The site on TrpR like protein YerC/YecD, from Alphaproteobacteria, mixes leucine and valine side chains with charged and polar groups, spread over helices and loops. A binder must cover the nonpolar surface without stranding polar groups that would otherwise bond to water. Here the binder is a 122-residue nanobody. All structures are computed, as is every verdict on whether a mutation strengthens, weakens or maintains binding; nothing is measured.

Target, possibly one domain of the protein: MGYEYATNRIRNLCDTLSCIDDAEEVNSFLIDLCTPAELRALSERWQMARLLDSGGLSYRGIRAVTGVSTTTIGRVARFLKDESYQGYRRVLDHLKTHTTGH

Starting nanobody: QVQLQESGGGLVQAGGSLRLSCAASGTFYEIIIAGWYRQAPGKERELVAGIDESDRPTYADSVKGRFTISRDNAKNTVYLQMNSLKPEDTAVYYCAVHAEVPSPNGIIRLYWGQGTQVTVSS

Predicted complex (target, then binder):
Amino acid sequence: MGYEYATNRIRNLCDTLSCIDDAEEVNSFLIDLCTPAELRALSERWQMARLLDSGGLSYRGIRAVTGVSTTTIGRVARFLKDESYQGYRRVLDHLKTHTTGH
Amino acid sequence: QVQLQESGGGLVQAGGSLRLSCAASGTFYEIIIAGWYRQAPGKERELVAGIDESDRPTYADSVKGRFTISRDNAKNTVYLQMNSLKPEDTAVYYCAVHAEVPSPNGIIRLYWGQGTQVTVSS
């Protein structure tokens, strides 16, 4: 099983998620899809991205307050700034341009 | 919009105690992390104590064992109990919160208080 096979499975999952526009349905799907530990890890990474985006704290400061490892904070920060897919940045920017009071 | 109201600062003799309070009001879903920071004249602002949404505290080395951070989620208030105060603790103390706001939905924003002076005399 090569890298291309895993990519096809990932594409199908992404296509499925993109069809769900109800947060409660997404939550139910993620609960079934993930172990509790996996879901916690995903939610923690996303919250870390949001905290880093909010500003005002160094990575050391965020580590001190949150207790998240320097390795994890560094990875989220690197993906937020430097990695080619820019998934965190794209979602954050989307949220900032789509106000709930439209 | 989140507003922070700080109280509890003042003048105290070395070895004394003060309790700072920071009440958050306005439109937000949740305070994700909150902290107390301090800035002495000519120095950079530094984190003194922080607390996350699970009430896990953390402290700067210089205040460990003397200061205690806590929060009351029902009142959206963060506290800093400062015991065994030293002249070196003299600074303006600032409350800050990272809060999840409803507009834009899903975004965490940083809010600062105005600061309260703590002066510890020898």
């Amino acid at each position: 099983m090569g890298y291309e096979y895993a990519t096809n499975r990932i594409r199908n999952l992404c296509d499925t998620l993109s069809c769900i526009d109800d947060a409660e349905e997404v939550n139910s799907f993620l609960i079934d899809l993930c172990t509790p530990a996996e879901l916690r890890a995903l939610s923690e990474r996303w919250q870390m991205a949001r905290l880093l985006d909010s500003g005002g704290l160094s990575y050391r400061g965020i580590r001190a307050v949150t207790g998240v490892s320097t390795t994890t904070i560094g990875r989220v920060a690197r993906f937020l700034k430097d990695e080619s897919y820019q998934g965190y940045r794209r979602v954050l920017d989307h949220l900032k341009t789509h106000t709930t009071g439209h | 919009q989140v507003q922070l109201q700080e109280s509890g600062g003042g003048l105290v003799q070395a070895g004394g105690s003060l309790r700072l309070s920071c009440a958050a009001s306005g439109t937000f879903y949740e305070i994700i992390i909150a902290g107390w920071y301090r800035q002495a004249p000519g120095k950079e602002r530094e984190l003194v104590a922080g607390i996350d949404e699970s009430d896990r505290p953390t402290y700067a080395d210089s205040v460990k064992g003397r200061f205690t951070i806590s929060r009351d989620n029902a009142k959206n208030t963060v506290y800093l109990q400062m015991n065994s105060l030293k002249p070196e603790d003299t600074a303006v103390y600032y409350c800050a919160v990272h809060a999840e706001v409803p507009s834009p939905n899903g975004i965490i924003r940083l809010y600062w208080g105005q600061g309260t002076q703590v002066t510890v005399s020898s």

Residues are numbered sequentially along each chain, not by an antibody scheme. All mutations are in the nanobody, and each design is made from and compared with the incumbent, the best design so far.

## Design 1

I108R/R109I is predicted to bind far worse and yields no reliable model of the complex. In the starting design, CDR3 residue I108 lies against target R50, L51 and S54, while R109 only grazes target S54. An arginine beside target R50 could be repelled, although the two mutations are not separated here.

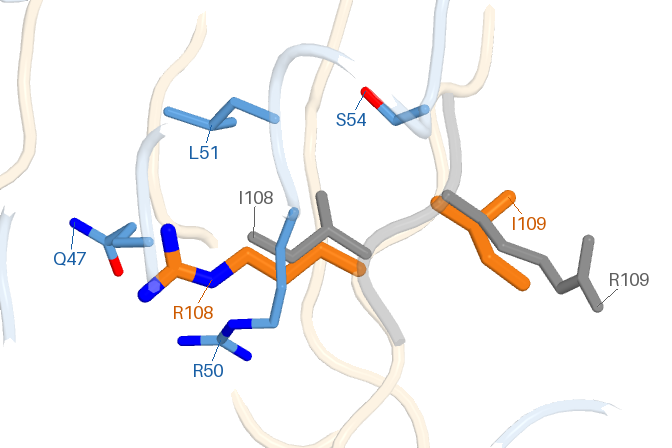
I108R/R109I laid onto the earlier pose near target R50, L51 and S54, with old side chains gray, new ones orange and target residues blue. Each close-up shows one of several predicted models, with close polar atoms joined by dashes; the discussion ignores those that don't recur across predictions.

## Design 2

I108A also ranks far worse, again without a trustworthy pose. Alanine adds no charge and simply removes most of the side chain. This suggests that the nonpolar bulk of I108, covering target L51 and its neighbors, is itself needed.

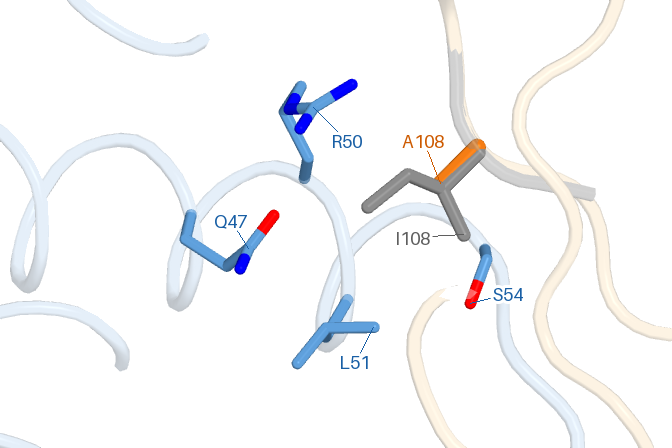
I108A with target Q47, R50, L51 and S54.

## Design 3

E100Q/I107E ranks far worse, and the nanobody cannot be placed with confidence. In the incumbent's CDR3, E100 forms a salt bridge with target R50, and I107 rests on target L95 and K96. The pair removes the bridging charge and turns a hydrophobic contact acidic; either could account for the loss.

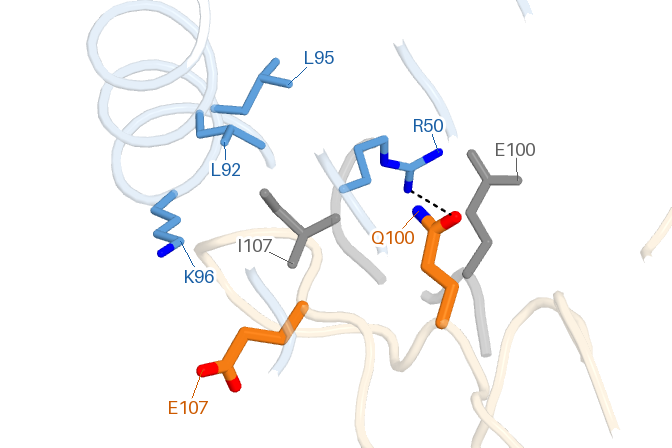
E100Q/I107E with target R50, L92, L95 and K96.

## Design 4

D52S/P104T is predicted to bind better and becomes the incumbent. CDR2 position 52 stays at the margin of target V65, while CDR3 position 104 trades its contact with target K96 for a faint one with L95. Nanobody I107 gains target L92, but framework L47 leaves target V65 and R56 loses its hydrogen bond to the target T66 backbone. Removing a charge near nonpolar surface may help, as may freeing the loop from proline.

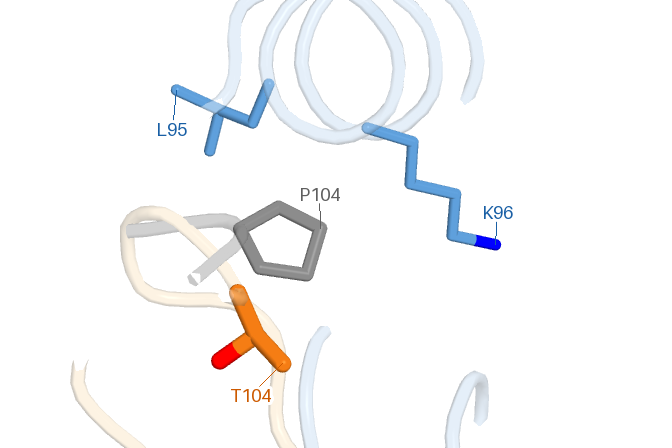
P104T with target L95 and K96.

## Design 5

T104L ranks about the same, so threonine stays. Both side chains merely brush target L95, and the more hydrophobic leucine apparently finds little to bury.

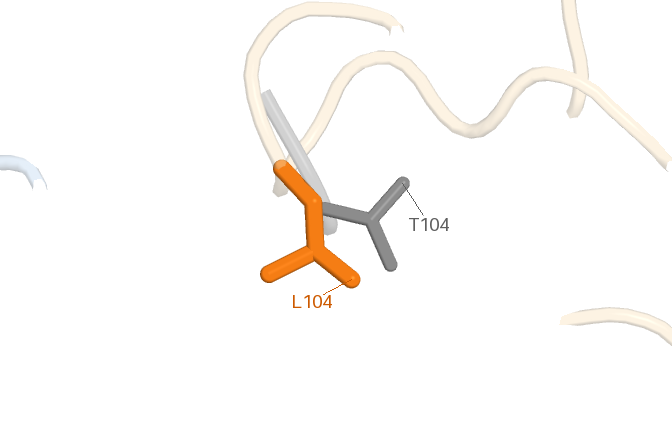
T104L, with no target residue close enough to be drawn.

## Design 6

T58A/N105Y leaves predicted binding essentially unchanged and is not kept. In CDR2, A58 retains contact with target A64 and V65 but lacks threonine's hydrogen bond to the A64 backbone. In CDR3, Y105 still lies on target L95 but loses asparagine's bond to that residue's backbone. Nanobody R56 gains contact with target V65.

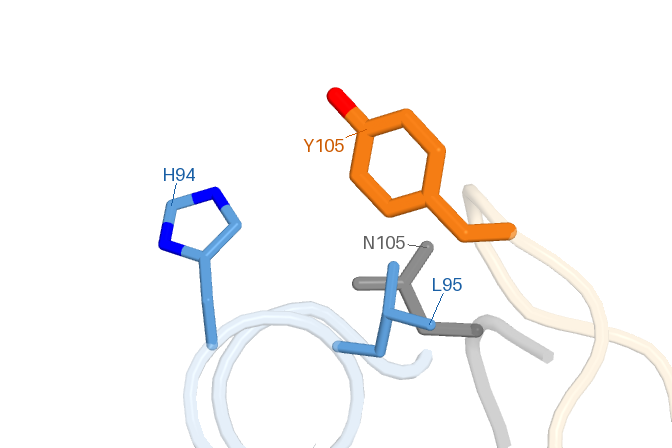
N105Y with target H94 and L95, the old binder laid onto the new pose.

## Design 7

T58A alone ranks better and is carried forward. As before, the bond to the target A64 backbone disappears, contact with target A64 and V65 persists, and nanobody R56 reaches V65. A smaller side chain may let CDR2 settle more favorably, outweighing the lost bond. The comparison also suggests that N105Y canceled this benefit in design 6.

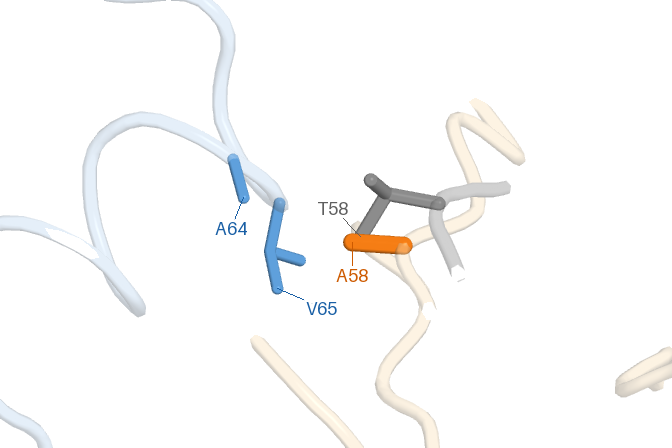
T58A with target A64 and V65.

## Design 8

A58V/G106Y is predicted to bind far worse. V58 still meets target A64 and V65, CDR3 position 106 keeps its backbone hydrogen bond to target R50, and nanobody I32 and E53 even gain contacts with target Q47. The contacts do not explain the loss. Crowding at 58 or strain from replacing a flexible glycine are possibilities.

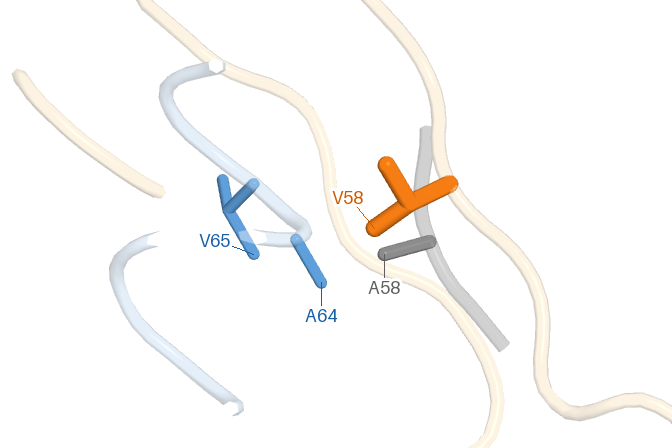
A58V with target A64 and V65.

## Design 9

T104L, now on the A58 background, again ranks level with the incumbent and is set aside. Leucine skims target K96 as well as L95, but neither contact is substantial.

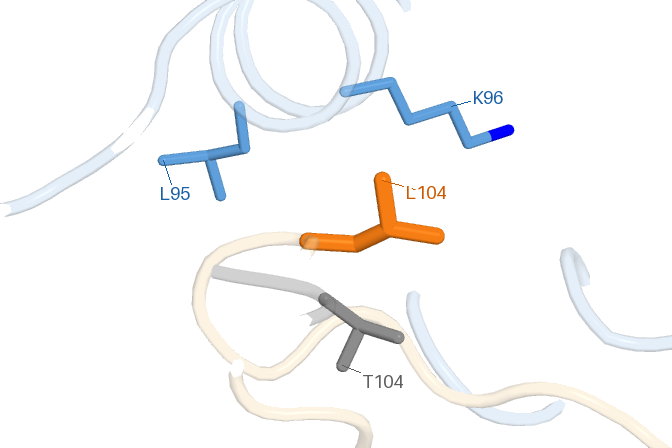
T104L with target L95 and K96.

## Design 10

I32V/G106N ranks worse. In CDR1, V32 keeps the contact with target L51 and adds Q47, while N106 preserves the backbone bond to target R50. Nothing in these contacts accounts for the decline. Both glycine replacements have come in poorer designs, though neither was made alone.

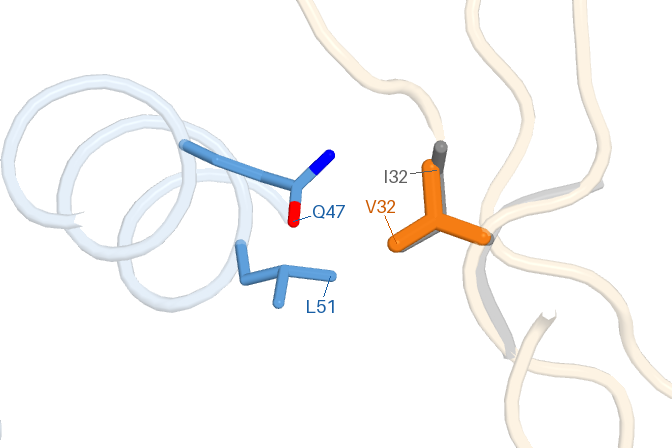
I32V with target Q47 and L51.

## Design 11

With E53D/N105R, predicted binding holds steady and the incumbent remains. CDR2 position 53 is only at the fringe of target Q47 with either acid. N105 lightly touches target L95, H98 and T99, and arginine just L95, so the pair appears to exchange one set of marginal contacts for another.

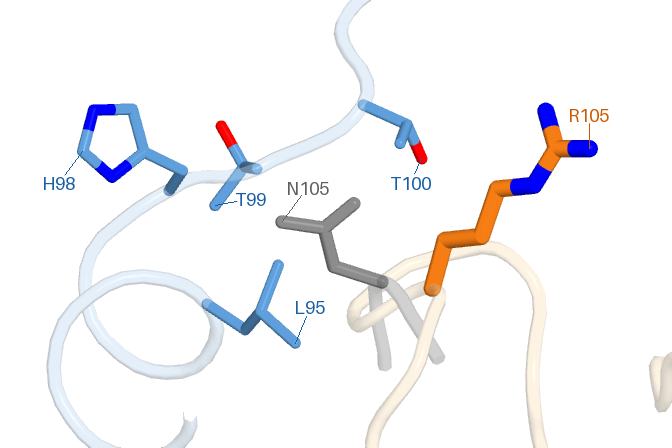
N105R with target L95, H98, T99 and T100.

## Design 12

H98V is predicted to bind far worse. Nanobody H98, in CDR3, lies against target L51 and L57 and hydrogen-bonds to target S54; valine keeps only L57. In CDR1, I32 loses target L51 and I33 loses target L57, although nanobody L110 picks up target G56. Histidine seems to suit this spot by combining a flat ring for the leucines with a polar nitrogen for the serine.

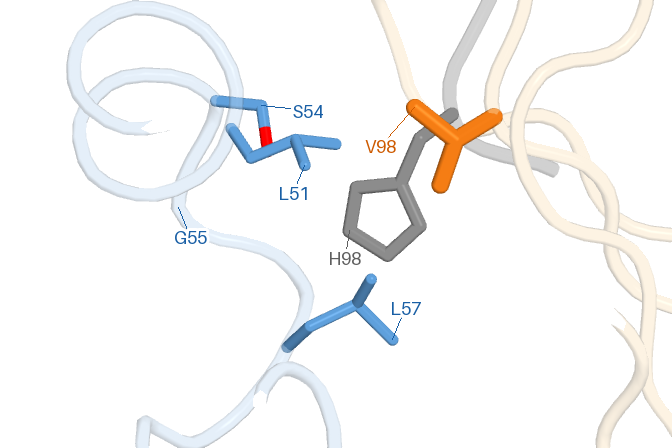
H98V with target L51, S54, G55 and L57.

## Design 13

S52L/H98W ranks worse. Nanobody L52 extends from target V65 to T66. Tryptophan covers target L51 and L57, but bonds to the target G55 backbone instead of S54. The same CDR1 contacts vanish as with H98V, and nanobody R56 leaves target V65. The larger side chains may displace their neighbors, though their separate effects are unknown.

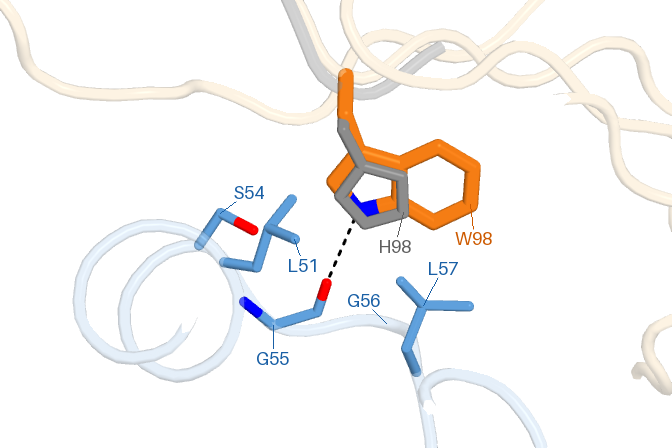
H98W with target L51, S54, G55, G56 and L57.

## Design 14

V101D/N105F ranks better and takes over as the incumbent. CDR3 position 101 has no steady target contact before or after. F105 replaces asparagine's glancing contacts with firm ones to target L95 and T100. The backbones of nanobody P102 and S103 also gain hydrogen bonds to target T100. The ring may help secure this target loop, but the similar tyrosine brought no gain earlier, and D101 could contribute by shaping CDR3.

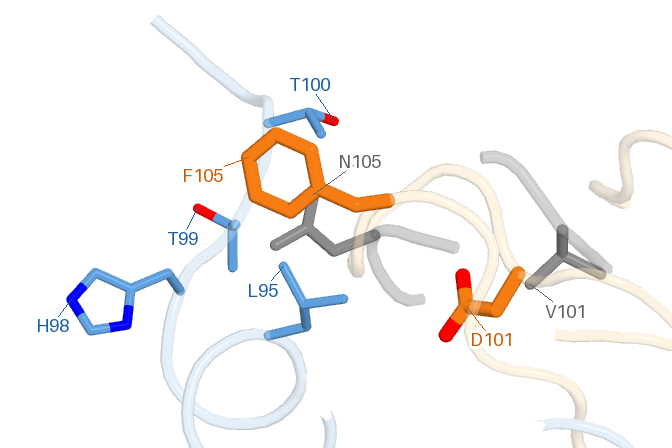
V101D/N105F with target L95, H98, T99 and T100.

## Design 15

For I33T/G50E, predicted binding is far worse. I33 spans target L51, L57, V65 and T66, whereas threonine reaches only V65. In CDR2, E50 brings a carboxylate against that same valine. Nanobody L47 loses target L57 and R56 loses target G67 and its bond to the A64 backbone, though nanobody H98 gains a bond to the target G55 backbone. Both mutations add polarity at a hydrophobic patch, a plausible cause.

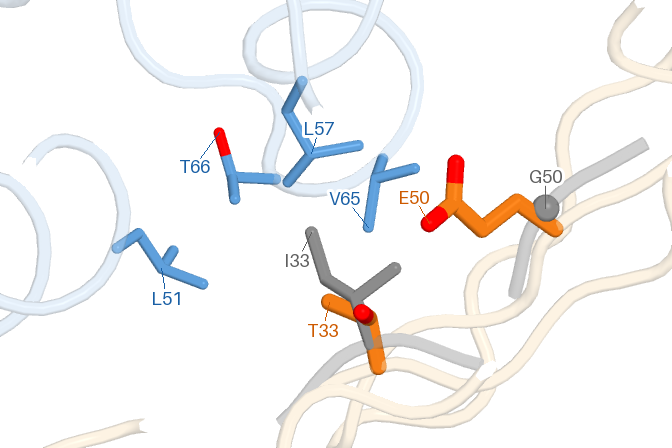
I33T/G50E with target L51, L57, V65 and T66.

## Design 16

R56Y/T104S ranks worse. In CDR2, R56 runs along target V65, T66 and G67 and hydrogen-bonds to the A64 backbone, while tyrosine only grazes target A64 and V65. T104, which lies against target K96 in this incumbent, gives way to a serine with only faint contacts. Both sites loosen, so the cost cannot be assigned to one.

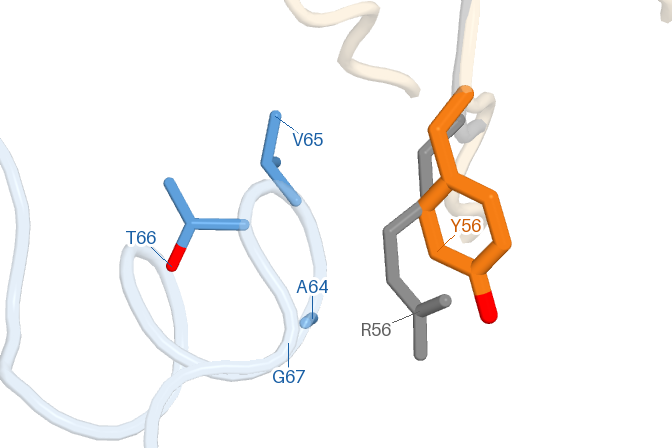
R56Y with target A64, V65, T66 and G67.

## Design 17

S54A/A58V is predicted to bind worse. Nanobody position 54, in CDR2, has no steady target contact either way, and V58 meets target A64 and V65 just as alanine does. The result fits a preference for a small residue at 58, but an indirect effect of S54A remains possible.

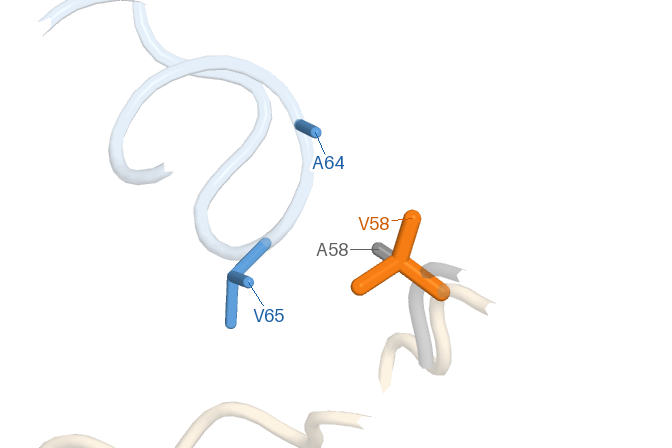
A58V with target A64 and V65.

## Design 18

A58E/P102Q ranks worse. Glutamate places a charge against nonpolar target A64 and V65, and Q102 lacks the backbone bond that proline makes to target T100. Nanobody S52 gains a bond to the target V65 backbone, but L47 loses target L57 and nanobody H98 loses target L51. Either mutation could be responsible.

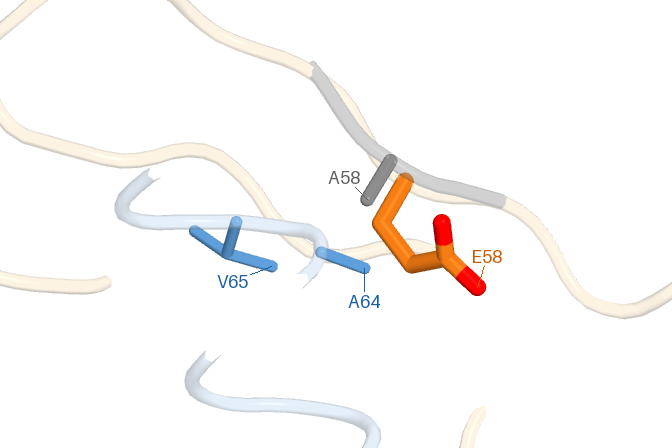
A58E with target A64 and V65.

## Design 19

T104Y is predicted to bind worse. Tyrosine contacts target K96, as threonine does, so the contacts offer no explanation. Since leucine was tolerated on earlier backgrounds, the large ring may simply be awkward for this loop.

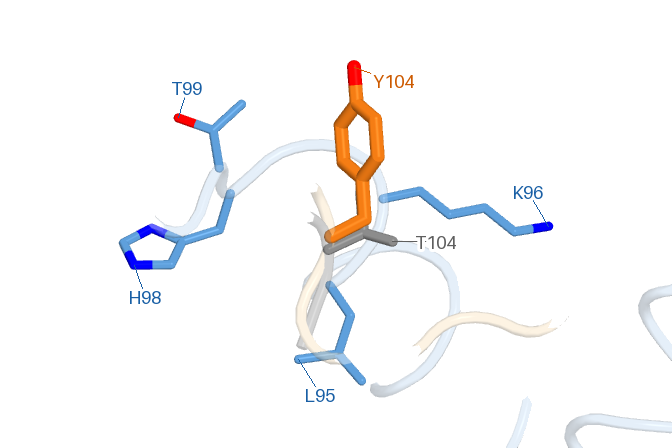
T104Y with target L95, K96, H98 and T99.

## The final design and what the target asks of a binder

The best design overall is design 14, which carries D52S/T58A/V101D/P104T/N105F. It ranks far better than the starting nanobody, and its interface is predicted with confidence.

Final nanobody: QVQLQESGGGLVQAGGSLRLSCAASGTFYEIIIAGWYRQAPGKERELVAGISESDRPAYADSVKGRFTISRDNAKNTVYLQMNSLKPEDTAVYYCAVHAEDPSTFGIIRLYWGQGTQVTVSS

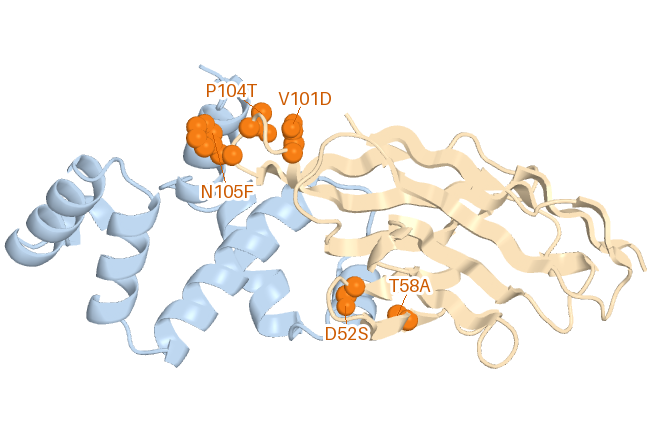
The final complex, with the target pale blue, the binder pale orange and side chains that differ from the start as orange spheres.

The predictions favor nonpolar cover for target L51, L57 and V65, supplied by nanobody I33 and I108 with framework Y37 and L47. Nanobody H98 adds a ring that also hydrogen-bonds to target S54. Single mutations give the clearest evidence for keeping I108 and H98, and for alanine over threonine at 58, facing target A64 and V65.

Around this core, the models favor an acid at nanobody 100 for target R50, glycine at 106, and arginine at 56 along target A64 to G67. They also favor hydrophobic I107 and F105 near target L95, with the backbone of nanobody 102 and 103 bonding to target T100. These preferences rest on paired mutations and are less certain. Nanobody position 104 tolerates threonine or leucine but fares worse with tyrosine.

The predictions argue against shrinking I108, replacing nanobody H98, enlarging A58 or G106, and putting charged or polar side chains against the hydrophobic patches.